A protein surface that mixes exposed hydrocarbon with polar and charged groups poses a double problem: a binder must cover the greasy parts while replacing the hydrogen bonds to water that it takes from their neighbors. The site considered here, formed by helices and loops of the 3-hydroxyacyl-[acyl-carrier-protein] dehydratase FabZ from Sorangium cellulosum, was of this kind. The binder was a nanobody, numbered sequentially along its chain. All structures and changes in binding were predicted, not measured.

Target sequence: MPERTQAPVTLDIHQILSILPHRYPLVMVDRVTEITANKCIRGYKCVAYNEPWFQGHFPQRPIMPGVLILESLTQLGGILAYASDPFDATSNLMFFLGIDKAKFRHTVTPGDRLDLYAEVLHHRSNVWKLRGEASVDGTLCAEGEMLASIVDREP

Starting nanobody: EVQLVESGGGLVQPGRSLTLSCAASGFTVWYHQMGWYRQAPGKQRELVAAILGPIIWYADSVKGRFTISRDNAKNSIYLQMNSLRPEDTALYYCAATIRYNTIRTYWGQGTQVTVSS

Backbone model:
């Protein structure tokens, strides 16, 4: 019988940039640590003080904007979508369509490692509905359901 | 510059196997989306299998029969095609999507696979 070894799937930033169309300053996933195609994905973002939003959010109190935490989860979901049904970024873009059931439970600040989890709730054609959770040191900081689509770069 | 050179195509009987090879130069195969596409006469080109780092994907029509693999030392990818069927007859292309300053897909010239009695 052939032996099947399921090693953890790890992607570094080069491979992530090969999948996602996002570029500086809006790349929100630094590493992928696990992928189960059509089911779920884990990764993380390192939160650094030199990120541009901390200039305005907030002076004297740097806090990662909650909507950018949800964006990180959506980008992680985009990588899951690629692993499930590959697309070519030269002809496609990712659009965020909506958010449901968003909750922000704890702040995320520079120096945190933001652990990201996303799972497929529903997938129809080019539209993906995902549940996401973001945590720091095991503490849930944000969660929600995100709707996104992969569309042609040209109409 | 970027080059993709396919080899391994041929004429085979149904139920037999072939291994396609794609030697890449000008980039490192580990870091970029690579795949095997095929185009039968009068049909649109379709993705058959894809590989990016540890991620592997197969089209439903080839799952369980085809295996994509990579040899980083030779900077090459492969497609092992088992249990070949007449409907697998096509021109098979290696492709790589390179995303540095601009996003561009590079194609090999293709290698013909013909499955017939």
């Amino acid at each position: 019988m052939p032996e099947r070894t399921q090693a953890p799937v790890t992607l570094d930033i080069h491979q992530i940039l090969s999948i996602l169309p996002h570029r500086y300053p809006l790349v929100m996933v630094d590493r992928v640590t696990e992928i189960t195609a059509n089911k779920c994905i884990r990764g993380y973002k390192c939160v650094a003080y030199n990120e541009p939003w901390f200039q305005g959010h907030f002076p004297q109190r740097p806090i990662m904007p909650g909507v950018l935490i949800l964006e990180s989860l959506t980008q992680l979901g985009g990588i899951l979508a690629y692993a499930s049904d590959p697309f070519d970024a030269t002809s496609n873009l990712m659009f965020f369509l909506g958010i449901d059931k968003a909750k922000f439970r704890h702040t995320v600040t520079p120096g945190d490692r933001l652990d990201l989890y996303a799972e497929v709730l529903h997938h129809r054609s080019n539209v993906w509905k995902l549940r996401g959770e973001a945590s720091v040191d095991g503490t849930l900081c944000a969660e929600g359901e995100m709707l996104a689509s992969i569309v042609d770069r040209e109409p | 510059e970027v080059q993709l050179v396919e080899s391994g195509g041929g004429l085979v009987q149904p139920g037999r196997s072939l291994t396609l090879s794609c030697a890449a130069s000008g980039f490192t195969v580990w870091y970029h989306q690579m795949g095997w596409y095929r185009q039968a006469p009068g049909k649109q080109r379709e993705l058959v299998a894809a590989i990016l780092g540890p991620i592997i994907w197969y089209a439903d029509s080839v799952k369980g029969r085809f295996t994509i693999s990579r040899d980083n030392a030779k900077n090459s990818i492969y497609l092992q095609m088992n249990s070949l069927r007449p409907e697998d007859t096509a021109l098979y292309y290696c492709a790589a999507t390179i995303r540095y300053n601009t996003i561009r897909t590079y194609w090999g010239q293709g290698t013909q696979v013909t499955v017939s009695s």

At the outset, the binder's CDR1 lay against target Asp12, His14, Gln15 and Ser18. CDR2 covered target Leu11, Ile19, Tyr82 and Pro86, while Arg99 of CDR3 hydrogen-bonded to the target backbone. Each step edited the best design so far, called the incumbent.

The first step, W57K in CDR2, was computed to be strongly favorable. The tryptophan had rested on target Pro86, whereas the lysine lay against target Tyr82 and hydrogen-bonded to its backbone. The nanobody shifted, adding backbone hydrogen bonds from its Tyr31 and Arg99 to target Ser18 and Arg23, respectively. A flexible chain ending in a hydrogen-bond donor may have allowed a fit that the rigid indole prevented. This variant became the incumbent.

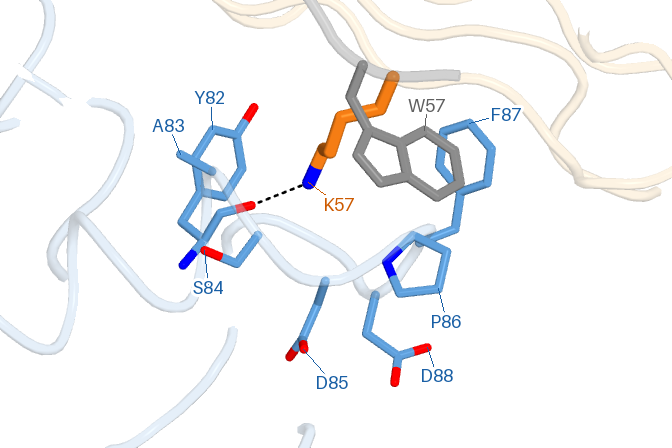
W57K beside target Tyr82 through Asp88, with the old side chain gray, the new one orange and the target residues blue. Dashes in these pictures mark polar contacts in a single prediction; the text follows the consensus of the predictions, so the two can differ.

P54R/R99L/I103E was computed to be strongly unfavorable. In the incumbent, Pro54 touched target Val9 and Leu11, Arg99 lay along target Ser18, Leu20 and Pro21, and Ile103 met target Thr90 and Ser91. The edits put charges at two nonpolar positions and removed arginine's hydrogen-bond donors. The variant could not be placed reliably, and no single edit could be blamed.

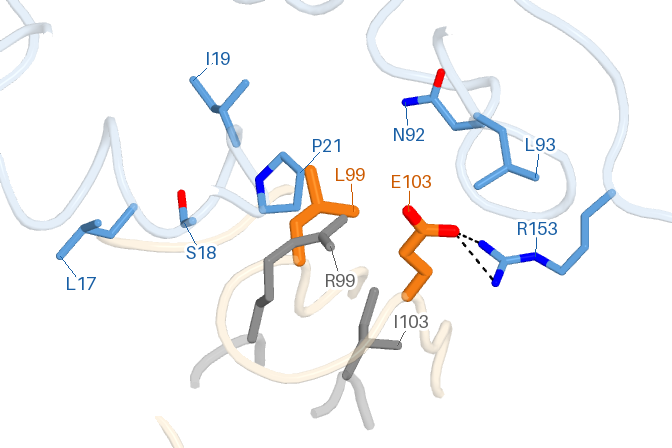
R99L and I103E near target Ser18, Pro21, Asn92 and Arg153.

Q33W/A50F/R99I was also computed to be highly unfavorable. Binder Gln33 had hydrogen-bonded to target Tyr82, while Ala50 had no consistent partner. Two large rings might have crowded the interface, and isoleucine could not reproduce arginine's polar contacts, but no dependable model of the complex emerged to test either idea.

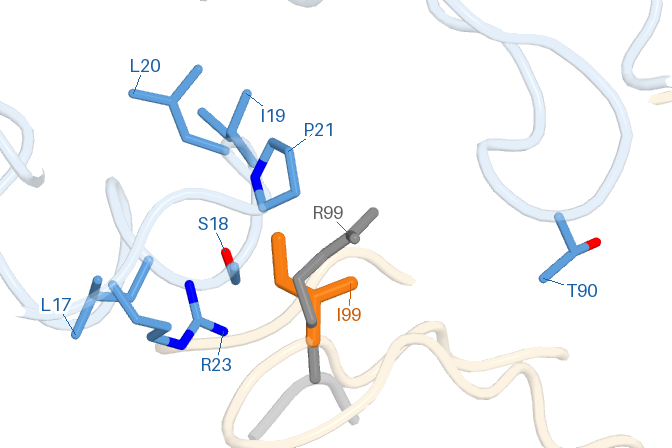
R99I with target Leu17 through Pro21, Arg23 and Thr90.

For K57M/I103Y, the computed effect was again strongly unfavorable. Methionine lacked the amine with which Lys57 could bond to the backbone of target Tyr82, and tyrosine added bulk where Ile103 had met target Thr90 and Ser91. Either might have explained why the binding geometry became uncertain.

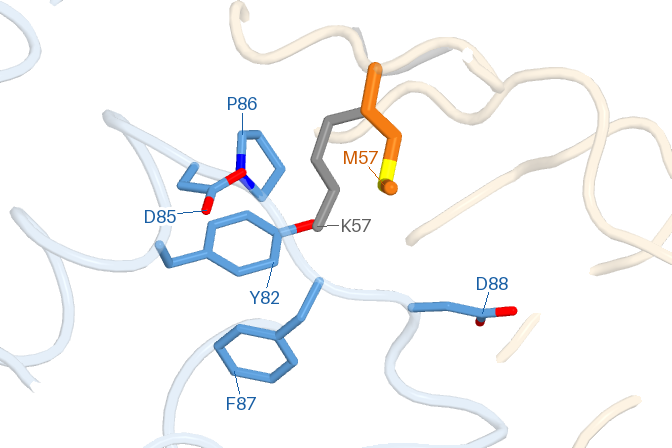
K57M near target Tyr82, Pro86 and Phe87.

Q33P, in CDR1, was computed to be unfavorable. Proline touched target Tyr82 but could not keep glutamine's hydrogen bond to it. Binder Leu52, Ile55 and Lys57 also lost their packing against that ring, which new contacts with target Pro86 and Ala89 apparently did not repay.

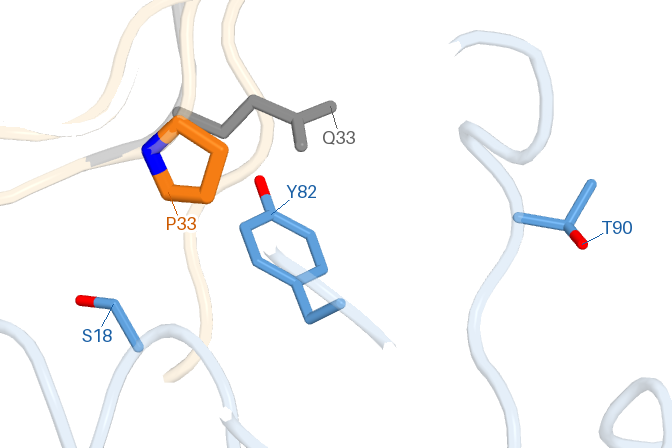
Q33P with target Ser18, Tyr82 and Thr90.

The next step, W30N/I103P, was computed to be favorable. Asn30 gave up tryptophan's packing against target Gln15 but kept the backbone hydrogen bond, while binder position 103 moved from target Thr90 and Ser91 to Arg153. The nanobody resettled, with Lys57 leaving target Tyr82 and binder Gln33, Ala50 and Leu52 closing on target Phe87. Burial of that aromatic ring plausibly supplied the gain, although the two edits could not be separated. Both joined W57K in the incumbent.

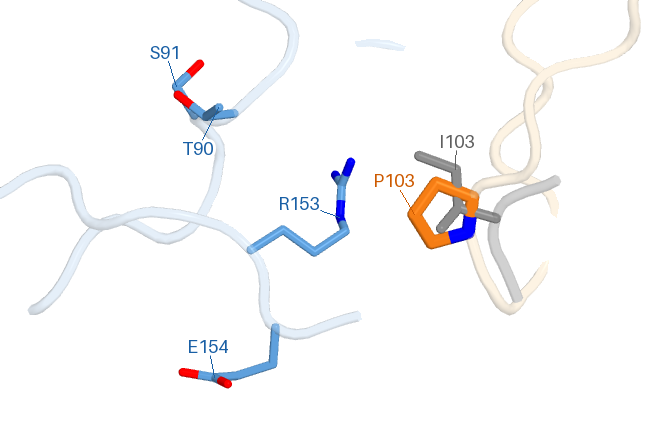
I103P among target Thr90, Ser91, Arg153 and Glu154.

I55M/I56L/Y100W was computed to be roughly neutral. Met55 retained most of isoleucine's partners, namely target Tyr82, Ala83 and Phe87, and binder residue 56 still only grazed Phe87. Trp100 preserved a backbone hydrogen bond to target Arg23. These conservative edits seemed to maintain the local chemistry, and the incumbent stood.

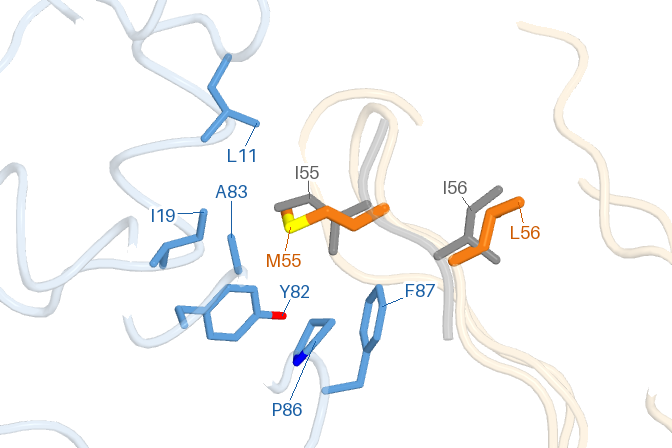
I55M and I56L near target Leu11, Tyr82, Ala83 and Phe87.

The pair N30H/Y100E was computed to be unfavorable. Both positions kept their backbone hydrogen bonds, and His30 even added a bond to target Gln15. Elsewhere, however, binder His32 and Gln33 lost bonds to target Ser18 and Tyr82, respectively, while other contacts formed. This mixed exchange did not clearly explain the decline.

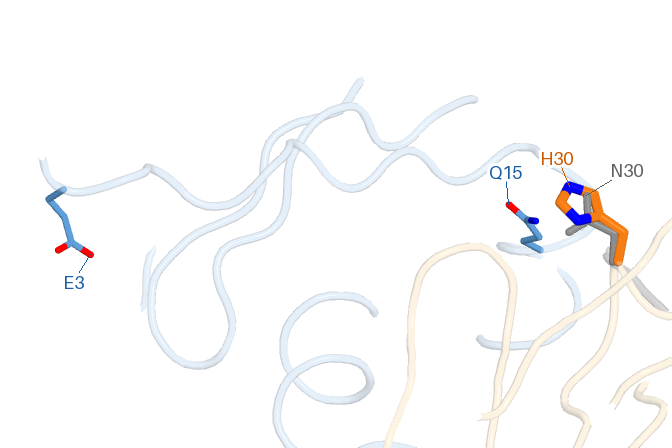
N30H beside target Glu3 and Gln15.

With Q33P/N101P, computed binding was essentially unchanged, and neither edit was kept. Pro33 forfeited the hydrogen bond to target Tyr82 but stayed against Phe87, and binder residue 101 had no lasting contact before or after. Having Phe87 as a nonpolar partner may have made proline more acceptable at position 33 than it had been earlier.

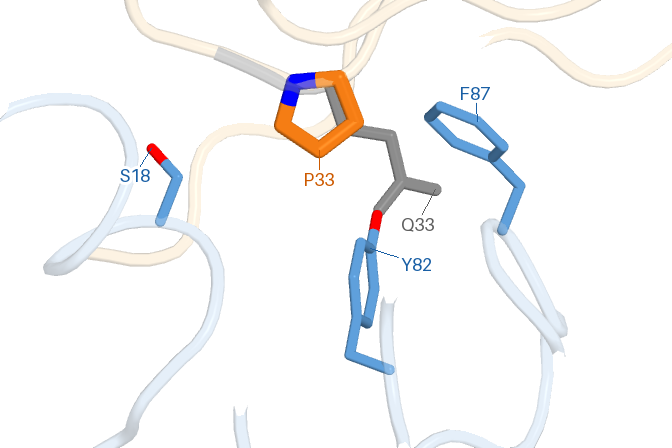
Q33P with target Ser18, Tyr82 and Phe87.

Q33P/Y100D/P103A was likewise computed to be neutral. Pro33 again leaned on target Phe87, Asp100 lost the backbone hydrogen bond to target Arg23, and Ala103 met target Thr90 in place of Arg153. New packing of binder Arg99 against target Leu20 and Pro21 may have offset the losses.

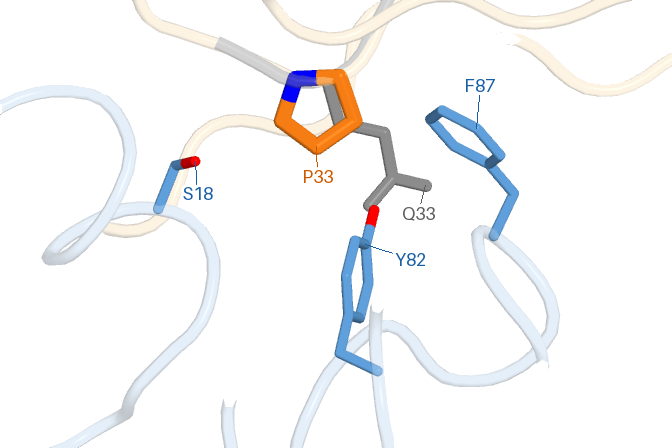
Q33P near target Phe87, Tyr82 and Ser18.

Y31D made little computed difference. Aspartate kept tyrosine's contact with target His14 and its backbone hydrogen bond to target Ser18, despite bringing a negative charge near target Asp12. The aromatic ring therefore appeared dispensable, though the incumbent retained it.

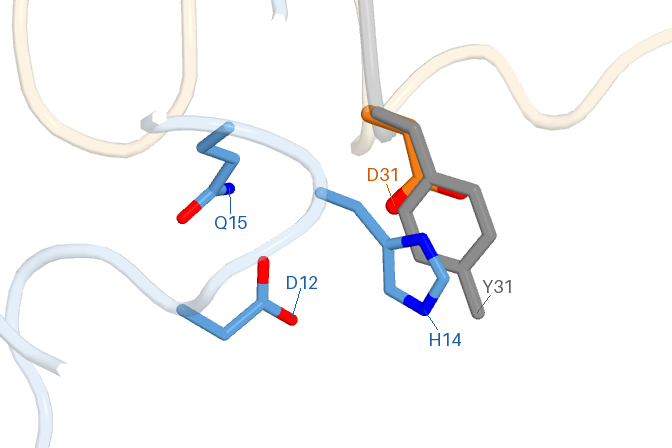
Y31D beside target Asp12, His14 and Gln15.

Y31L/Y100W was computed to be unfavorable. Leu31 preserved the contacts of tyrosine, and Trp100 reached new partners in target His14, Leu17 and Ser18. Yet the nanobody moved, and its Gln33, Ala50 and Leu52 all left target Phe87. Uncovering that ring may have contributed. Because Y100W had been tolerated with other edits, its effect could not be judged alone.

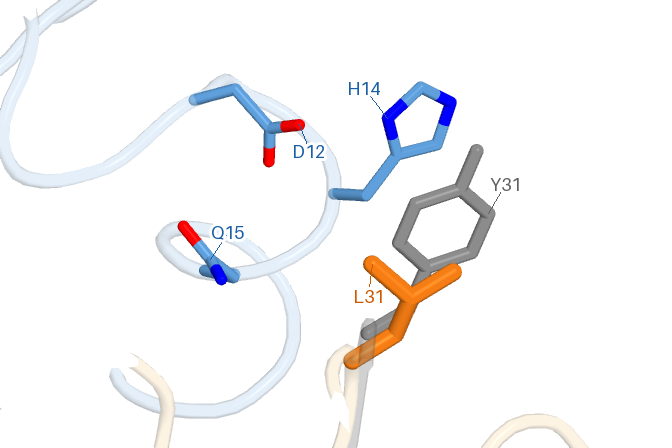
Y31L with target Asp12, His14 and Gln15.

The computed effect of R99Q was neutral. Arginine had hydrogen-bonded to the backbone of target Ser18, and glutamine bonded instead to that of Leu17 and Leu20, suggesting that an uncharged donor could serve. Here too the binder shifted and lost the same contacts with target Phe87, so that loss was not always costly. Removing a positive charge near target Arg153 may have compensated.

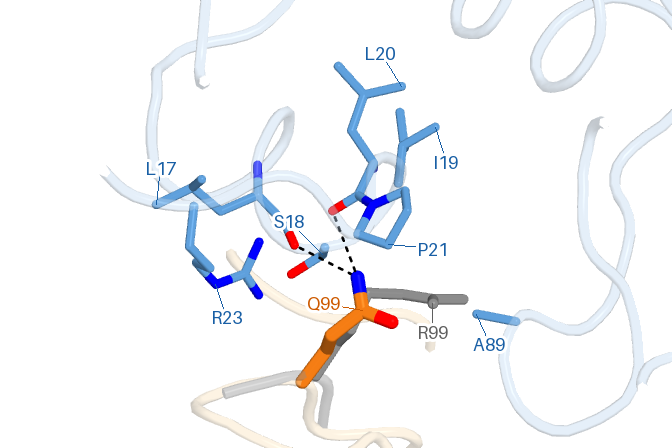
R99Q near target Leu17, Ser18, Leu20 and Arg23.

Q33P/N101P/T105E was computed to be favorable, and all three edits entered the incumbent. Pro33 rested on target Phe87, and binder Tyr100 exchanged its backbone hydrogen bond to target Arg23 for packing. Since Q33P/N101P had been neutral on the same incumbent, the comparison pointed to T105E, at least alongside those prolines. Glu105 made no persistent target contact, however, so any effect on CDR3 shape or longer-range electrostatics remained conjecture.

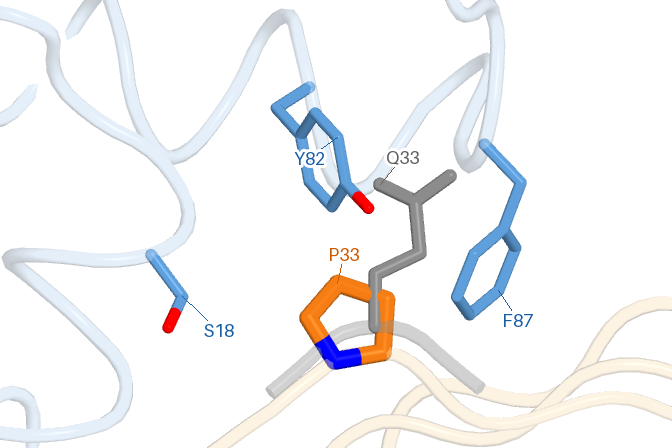
Q33P alongside target Ser18, Tyr82 and Phe87.

I51G, in CDR2, was computed to be neutral and was not retained. Isoleucine and glycine alike only brushed target Phe87, so the side chain probably contributed little to the interface.

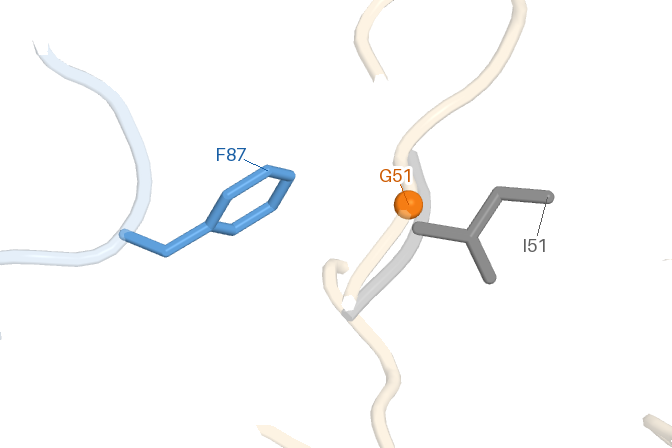
I51G beside target Phe87.

Y100G also left computed binding about where it was. Glycine gave up the ring's contact with target Arg23, while binder Lys57 gained a hydrogen bond to the backbone of target Pro86 and binder Arg99 one to target Ser91. The lost packing was apparently minor or replaceable.

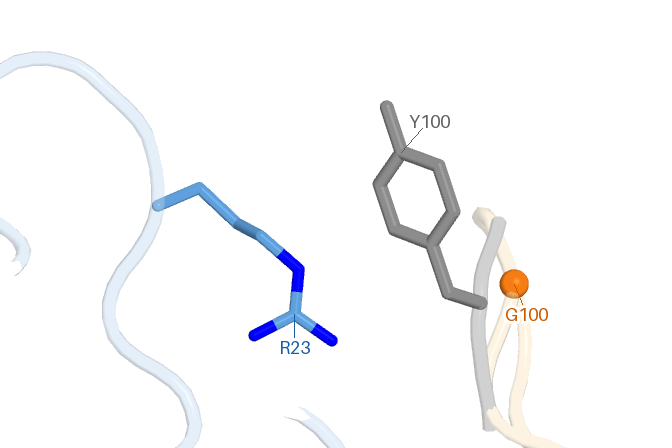
Y100G beside target Arg23.

At the same position, Y100D was computed to be neutral. Although opposite in charge to target Arg23, aspartate scarcely reached it. Binder Lys57 gained a salt bridge with target Asp85, but Ile55 withdrew from target Tyr82 and Ala83, perhaps an even trade. The incumbent kept its tyrosine.

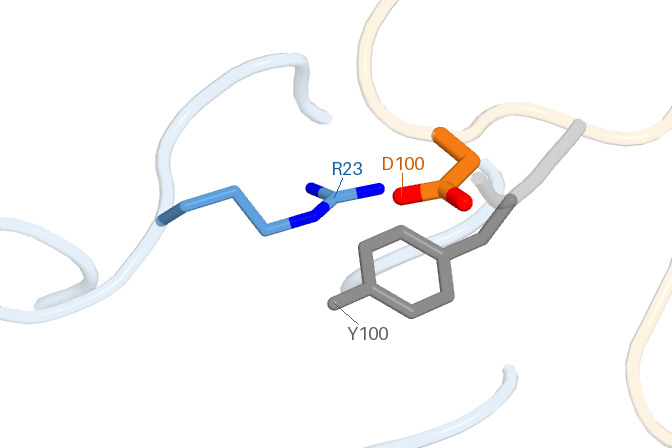
Y100D beside target Arg23.

N30Y/A50F was computed to be strongly unfavorable. Tyr30 lay against target Gln15 without asparagine's hydrogen bonds, and Phe50 met target Tyr82 and Pro86 where alanine had touched Phe87. The binder shifted, taking its Pro33 and Leu52 off target Phe87. Both crowding and lost hydrogen bonds were plausible causes.

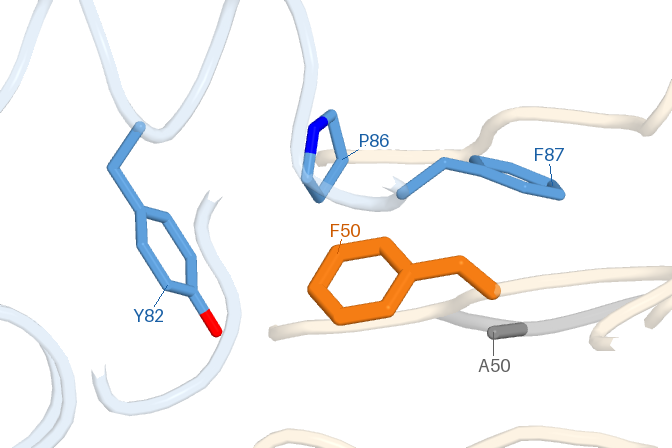
A50F among target Tyr82, Pro86 and Phe87.

The best design overall carried W30N/Q33P/W57K/N101P/I103P/T105E. Its predicted binding was far more favorable than that of the start, and its interface was modelled with confidence.

Final nanobody: EVQLVESGGGLVQPGRSLTLSCAASGFTVNYHPMGWYRQAPGKQRELVAAILGPIIKYADSVKGRFTISRDNAKNSIYLQMNSLRPEDTALYYCAATIRYPTPREYWGQGTQVTVSS

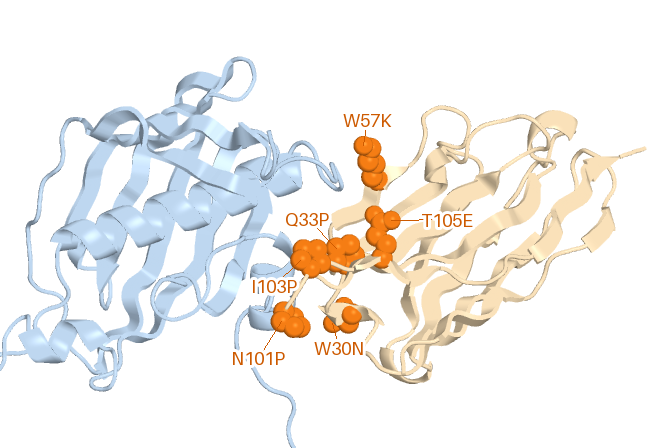
The final complex, with the target pale blue, the binder pale orange and side chains that differ from the start as orange spheres.

Taken together, the predictions favored a compact nonpolar surface around target Phe87, built from binder Pro33, Ala50, Leu52 and Ile55 and extended by Pro54 toward target Thr10 and Leu11. At its edge, lysine was much preferred to tryptophan at binder position 57. On the polar side, the favored design used Asn30 to hydrogen-bond with target Gln15 and the backbone of residue 31 to bond with target Ser18. In CDR3, the predictions accepted either arginine or glutamine as a donor at 99, tolerated several side chains at 100, and favored Glu105 in the presence of the prolines.

The predictions disfavored proline at binder position 33 before it had target Phe87 to rest on. They also disfavored combinations containing a bulky ring at 50, an aliphatic residue at 99, new charges at 54 and 103, or methionine at 57 with tyrosine at 103, although none of those edits was tested alone.